# Substitutions in a minibinder against a CheW-like protein

The target was a CheW-like domain-containing protein from Cytophagales.

Target sequence: MRTQMPCLLFSLNKELFGIDVENVLRVINLEKLMKVPKSPDFIAGALSLEGNVIPVVDLGKKIELGATTIDKRTKVIILQVHHEDDSIDVGVLIDEVLDVVTINESKVLPPVLDKMGFNTQTLDGMYKIEEDFYMILNATKVFEKELATLV

Starting binder sequence: MLRVRVINIAAVEEDGYTRYYAFAEDEDGDILMFDIYVPDDGSEPKLYQRKLDGDIEVDFDFELEFR

Here is the predicted structure of the unmutated complex.
């Protein structure tokens, strides 16, 4: 039985993360964002991609890790997150793309809540590569509320 | 003709083929995502570029460079 998952590795606020590449459309450099009036605090703005307007989320705020530090090297991961027959397209701010790797899902460990210092309900778990631990985000869990409003 | 430089690639073995997930930098510095399906039986691979409104099949005439 195969338990392989293609995973995009990235950094955010000095922490290491991974996310299922099946949700990743592309990664772009952060340019000026359009302002979105009356939006939730975690919305950093919006951008235009392929003729569509895509909301951009401050991922650090969204997962309660603290605001993303925005500078000229900040990247935007464009995600397509599925819910039943629908999906949302959303950009998330990150610090740096590190790699794309295939991980063994059977080696994903439960989050250690007492030692992580933030709400880990958005994680699938922890994954060790060499000496580093990566927090594996579940995009559906991150955007669960937004996906629920598509109905 | 699209010109990209592959910077990272991951592979997953699936039933009857290997699927490669390729991240490739374009001329603007954006990272595009490609899916490559390589059948186990040696038949012709297929290459797709991810797009918002649906993946598009692309020809193998595109130049891919490794970093």
């Amino acid at each position: 039985m195969r338990t392989q998952m293609p995973c995009l590795l990235f950094s955010l606020n000095k922490e290491l993360f991974g996310i299922d590449v099946e949700n990743v459309l592309r990664v772009i450099n952060l340019e000026k964002l359009m302002k979105v009036p009356k939006s939730p605090d975690f919305i950093a703005g919006a951008l235009s991609l392929e003729g569509n307007v895509i909301p951009v989320v401050d991922l650090g705020k969204k997962i309660e890790l603290g605001a993303t530090t925005i500078d000229k090297r900040t990247k935007v991961i464009i995600l397509q997150v599925h819910h039943e027959d629908d999906s949302i397209d959303v950009g998330v701010l990150i610090d740096e793309v590190l790699d794309v790797v295939t991980i063994n899902e059977s080696k994903v460990l439960p989050p250690v809540l007492d030692k992580m210092g933030f709400n880990t309900q958005t994680l699938d778990g922890m994954y060790k590569i060499e000496e580093d631990f990566y927090m594996i985000l579940n995009a559906t869990k991150v955007f669960e509320k937004e996906l629920a409003t598509l109905v | 003709m699209l010109r990209v430089r592959v910077i990272n690639i991951a592979a997953v073995e699936e039933d009857g083929y290997t699927r490669y997930y390729a991240f490739a930098e374009d001329e603007d510095g954006d990272i595009l995502m490609f899916d490559i399906y390589v059948p186990d039986d040696g038949s012709e691979p297929k290459l797709y570029q991810r797009k918002l409104d649906g993946d598009i099949e692309v020809d193998f005439d595109f130049e891919l460079e490794f970093r």

Every structure and outcome here was a computed prediction, not a laboratory measurement.

1. The first variant was E13R+R50Q. Binder Glu13 had made a backbone hydrogen bond with target Gln4, while Arg50 had hydrogen-bonded to the target backbone at Val21 and Val24 and rested against Val21 and Leu25. Predicted binding was far weaker than for the starting design, which remained the incumbent. The model could not place the binder reliably, perhaps because the shorter, neutral glutamine could not reproduce the arginine's bonds.

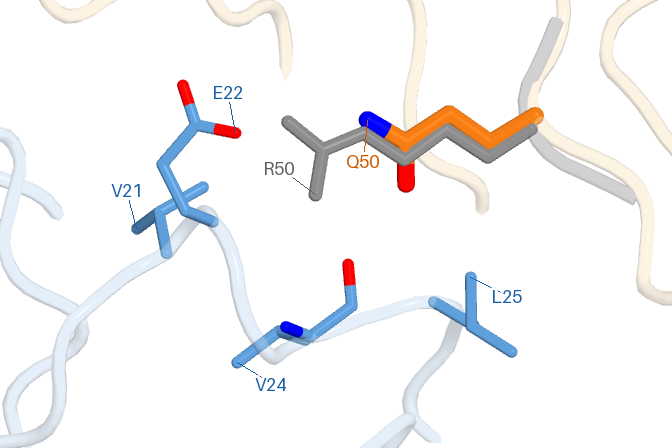
R50Q, with the old side chain in gray, the new in orange, and target Val21, Glu22, Val24 and Leu25 in blue. In every panel, a dashed line is a polar contact in that particular model; a bond that most other predictions lack is treated as absent in the text.

2. E13R+M33K paired the same substitution at position 13 with one at binder Met33, which had lain against target Val21. This variant was predicted to bind more weakly. Arg13 kept the bond to target Gln4. Lys33 hydrogen-bonded to the target backbone at Val21 and Val24, and binder Arg50 lost those very bonds, suggesting that the two cations competed for one site.

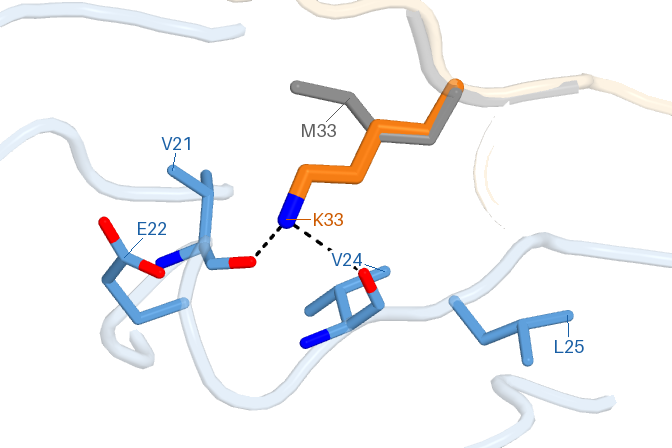
M33K beside target Val21, Glu22, Val24 and Leu25.

3. In N8G+E13R, the accompanying substitution fell on binder Asn8, which had hydrogen-bonded to target Asp99 and touched Val100. The variant was a better predicted binder and became the incumbent. Gly8 only grazed target Val100, Arg13 retained the bond to Gln4, and binder Ile31 gained contact with target Val97, though Leu32 and Leu52 lost some packing. These contacts did not clearly explain the gain, but the tolerance of Arg13 pointed to R50Q and M33K as the earlier liabilities.

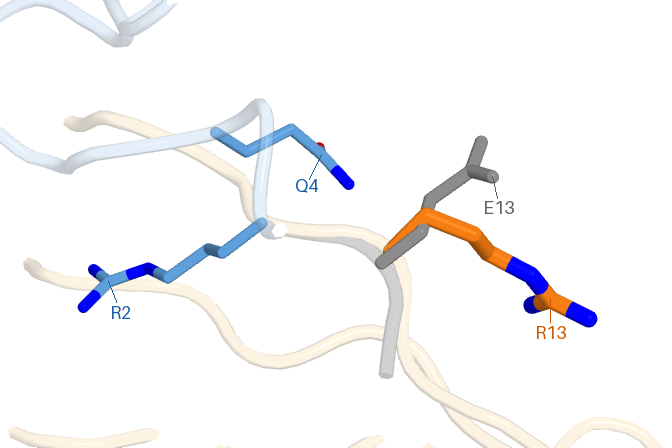
E13R with target Arg2 and Gln4.

4. F23A+D28F replaced binder Phe23, which had sat against target Leu8, Val21 and Val100, and Asp28, which had brushed target Asn29. Predicted binding was stronger, and both substitutions were carried forward. Neither new residue made much contact, but binder Ala10 now met target Pro6, and Leu32 regained target Arg26. Removing the bulky ring at position 23 may have let neighboring strands settle closer, although neither substitution was tested alone.

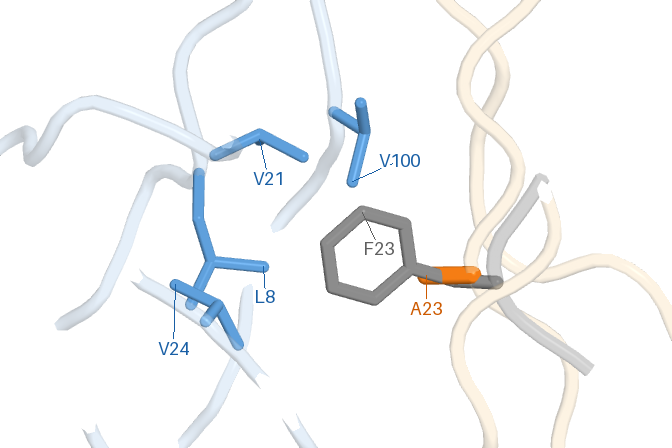
F23A among target Leu8, Val21, Val24 and Val100.

5. Next came Y21K+M33L. Binder Tyr21 had covered target Pro6, Val21 and Glu22, hydrogen-bonding to the last, and Met33 had touched target Val24 and Leu25. The pair was predicted to weaken binding. Lys21 formed a salt bridge with target Glu22 and Leu33 added target Arg26, but binder Arg50 lost its hold on target Val21. A charge pair was possibly a poor exchange for the tyrosine's broad ring.

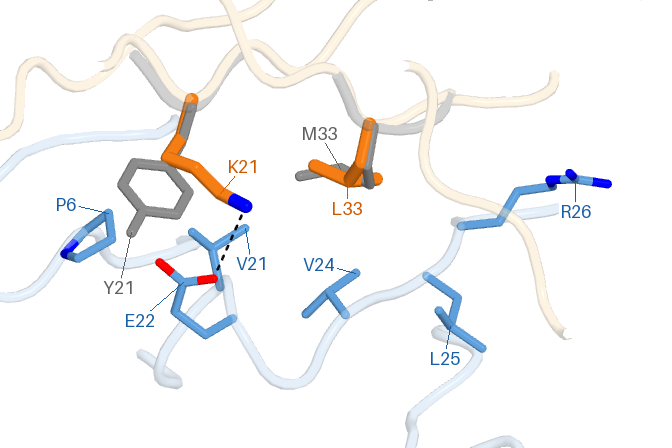
Y21K+M33L with target Pro6, Val21, Glu22, Val24, Leu25 and Arg26.

6. F28D+M33F reverted binder Phe28, which had skimmed target Asn29, and enlarged Met33, the neighbor of target Val24 and Leu25. Predicted binding was about the same, so the incumbent stayed. Asp28 made a backbone hydrogen bond with target Asn29, and Phe33 spread over target Leu8, Val21, Val24, Arg26 and Val27. Binder Ala10 lost contact with target Val100, which may have offset the added packing.

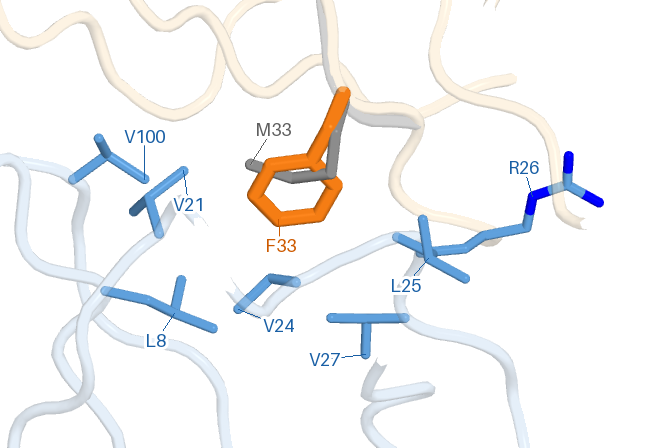
M33F amid target Leu8, Val21, Val24, Leu25, Arg26, Val27 and Val100.

7. E14Y+A23D changed binder Glu14, which had formed a salt bridge with target Arg2, and Ala23, which had scarcely reached target Val100. This was a poorer predicted binder. Tyr14 lost the bridge and only brushed target Glu22, while Asp23 pressed against Val100. Both were plausible costs, since a carboxylate beside a hydrophobic side chain gives up water without gaining a polar partner.

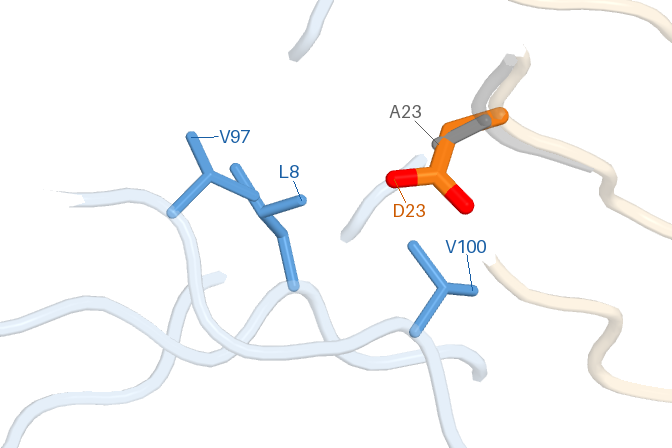
A23D near target Leu8, Val97 and Val100.

8. In D30N+K51R, binder Asp30 had leaned on target Ile28, and Lys51 had touched target Glu50 close to the like-charged Arg26. Predicted binding was essentially unchanged, and neither substitution was kept. Asn30 held on to Ile28 and added a hydrogen bond to the target backbone at Asn29, while Arg51 formed a salt bridge with Glu50. Such polar bonds compete with water, which may explain why they added so little.

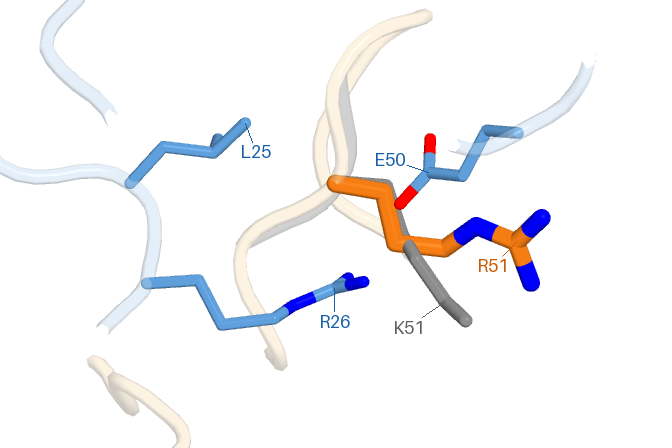
K51R with target Leu25, Arg26 and Glu50.

9. D30E+I31M lengthened binder Asp30, beside target Ile28, and Ile31, which had paired backbone to backbone with target Val27 and touched Val27 and Val97. The variant was predicted to bind more weakly. All those contacts survived, and Met31 even reached target Leu8, so the contacts did not account for the result. More flexible side chains may have cost more to hold in place.

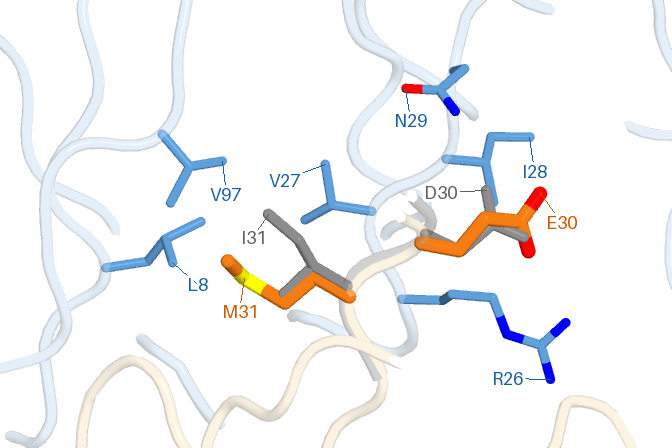
D30E+I31M with target Leu8, Arg26, Val27, Ile28, Asn29 and Val97.

10. V12I+I31L altered binder Val12, which had rested on target Gln4 and Pro6, and Ile31, the partner of target Val27 and Val97. The variant was predicted to bind about as tightly as the incumbent and was set aside. Ile12 added target Met5, Leu31 preserved the isoleucine's contacts, and small gains and losses appeared elsewhere. Both positions seemed to tolerate a similar branched hydrophobic residue.

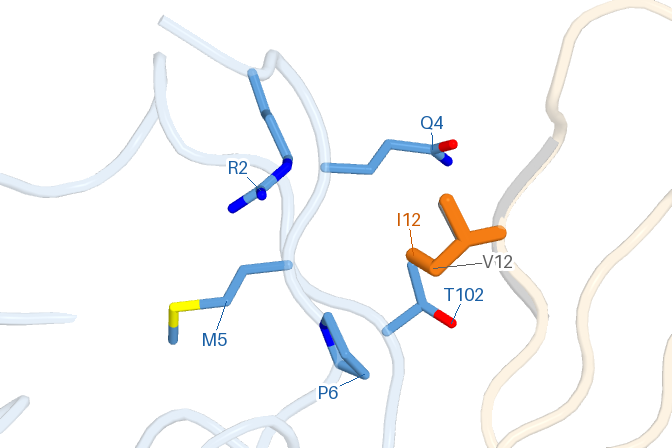
V12I alongside target Arg2, Gln4, Met5, Pro6 and Thr102.

11. V12A+K51E shortened binder Val12, over target Gln4 and Pro6, and reversed the charge of Lys51, near target Arg26 and Glu50. Predicted binding was weaker. Ala12 hardly reached the valine's partners, and binder Arg50 lost its packing against target Val21. Glu51 bridged to Arg26 but sat near the negative Glu50, so the variant probably gave up packing while trading one repulsion for another.

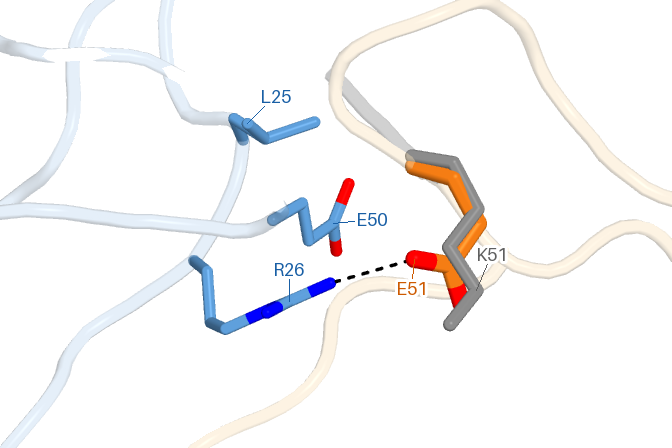
K51E near target Leu25, Arg26 and Glu50.

12. I9Y+Y21D replaced binder Ile9, whose backbone had hydrogen-bonded to that of target Val100, and Tyr21, which had lain over target Pro6, Val21 and Glu22. The result was a far poorer predicted binder. Tyr9 kept the backbone bond, but Asp21 put a negative charge beside Glu22 where a hydrogen bond had been, the likelier cause. Binder Ala10 and Arg50 also lost packing.

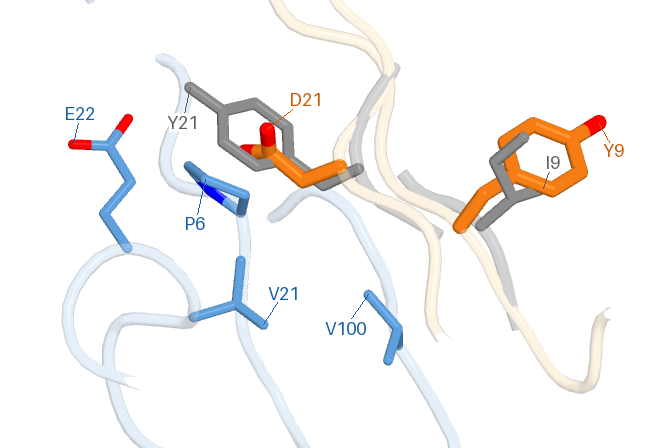
I9Y+Y21D with target Pro6, Val21, Glu22 and Val100.

13. E14R+Y21R put arginines in place of binder Glu14, the salt-bridge partner of target Arg2, and Tyr21, on target Pro6, Val21 and Glu22. The pair was predicted to weaken binding greatly. Arg14 found no lasting partner, and Arg21 bridged to Glu22 but left Pro6. As with lysine and aspartate at position 21, binder Arg50 lost its packing against target Val21, suggesting that the tyrosine helped organize this patch.

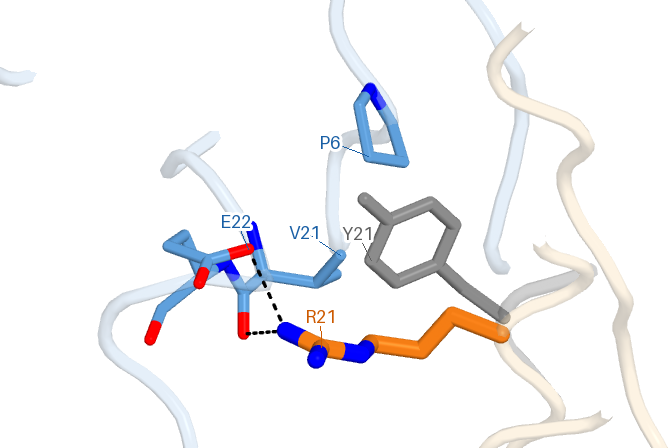
Y21R facing target Pro6, Val21 and Glu22.

14. In L32I+K51I, binder Leu32 had lain against target Arg26, and Lys51 against target Glu50. The variant was predicted to bind far more weakly. Neither isoleucine kept a stable contact, and the binder shifted, losing the backbone pairing of its Ile31 with target Val27. New contacts elsewhere evidently did not compensate. One or both original residues may have helped keep the binder aligned.

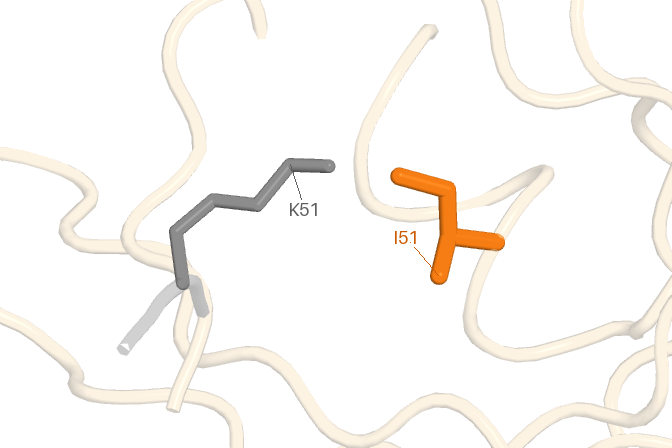
K51I, with the old binder overlaid on the new pose and no target residue near enough to draw.

15. I7D+A11H changed binder Ile7, which had lightly touched target Leu98 and Asp99, and Ala11, which had made a backbone hydrogen bond with target Thr102. Predicted binding was much weaker. His11 kept that bond and Asp7 made no persistent contact, which hardly explained so large a drop. Aspartate favors strands much less than isoleucine does and may have disturbed the binder's own fold.

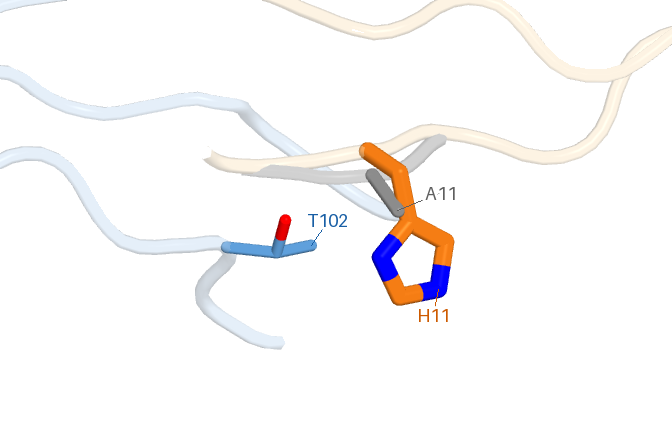
A11H next to target Thr102.

16. F60N+L64F replaced binder Phe60, in a loop, and Leu64, in a strand, neither of which had consistently touched the target. This variant was predicted to bind more tightly and became the incumbent. The new residues also stayed off the interface, although binder Leu52 gained contact with target Leu49. The benefit was presumably indirect, perhaps arising from the binder's internal packing.

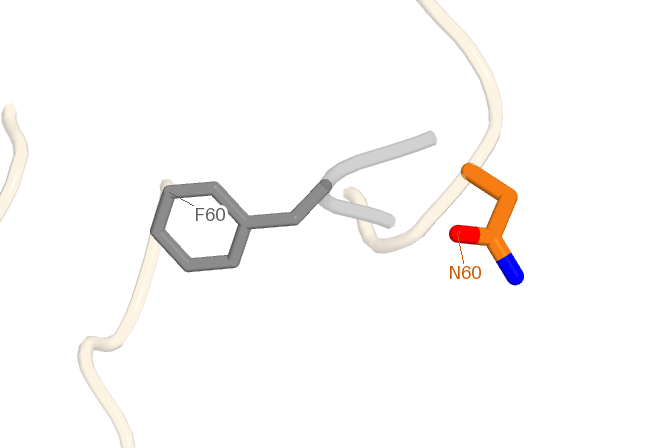
F60N, with the old binder superimposed on the new pose and no target residue within drawing range.

17. A11P+M33K altered binder Ala11, bonded through its backbone to target Thr102, and Met33, which had rested on target Val24 and Leu25. It was a far poorer predicted binder than the incumbent. Pro11 retained the bond, but Lys33 again took over the target backbone at Val21 and Val24 from binder Arg50. This supported the competition inferred in variant 2, and proline may also have strained its strand.

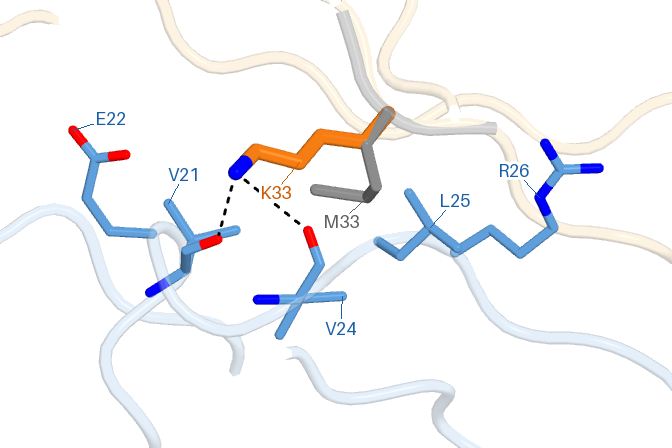
M33K with target Val21, Glu22, Val24, Leu25 and Arg26.

The best design overall was variant 16, carrying N8G+E13R+F23A+D28F+F60N+L64F. It was predicted to bind far more tightly than the starting design, with a confidently modelled interface.

Final binder sequence: MLRVRVIGIAAVREDGYTRYYAAAEDEFGDILMFDIYVPDDGSEPKLYQRKLDGDIEVDNDFEFEFR

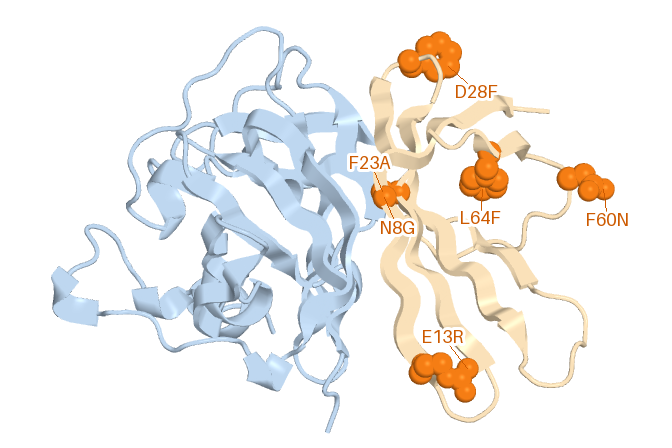
The whole final complex, with the target in pale blue, the binder in pale orange, and side chains that differ from the start as orange spheres.

Taken together, the predictions favored a binder that combined backbone hydrogen bonds with modestly sized hydrophobic side chains. Binder positions 11, 13 and 31 bonded to target Thr102, Gln4 and Val27, respectively. Around them, the favored binder residues were alanine at 10, a branched hydrophobic residue at 12 and 31, leucine at 32, and methionine or possibly phenylalanine at 33. Binder Leu52, never varied, lay in a patch that included target Leu25, Leu49 and Ile54. Small residues suited binder positions 8 and 23, although each arrived with another substitution.

Near target Val21, the predictions favored binder Tyr21, offering both a ring and a hydrogen bond to target Glu22, and binder Arg50, reaching the target backbone. Binder Arg19, also unvaried, supplied a salt bridge to that same glutamate.

Because substitutions came in pairs, what to avoid remained an inference. The predictions disfavored binders with a charged residue at 21, lysine at 33, glutamine at 50, aspartate at 7 or 23, isoleucine at both 32 and 51, or a replacement for Glu14. Extra salt bridges and additional packing were not reliable signs of stronger predicted binding.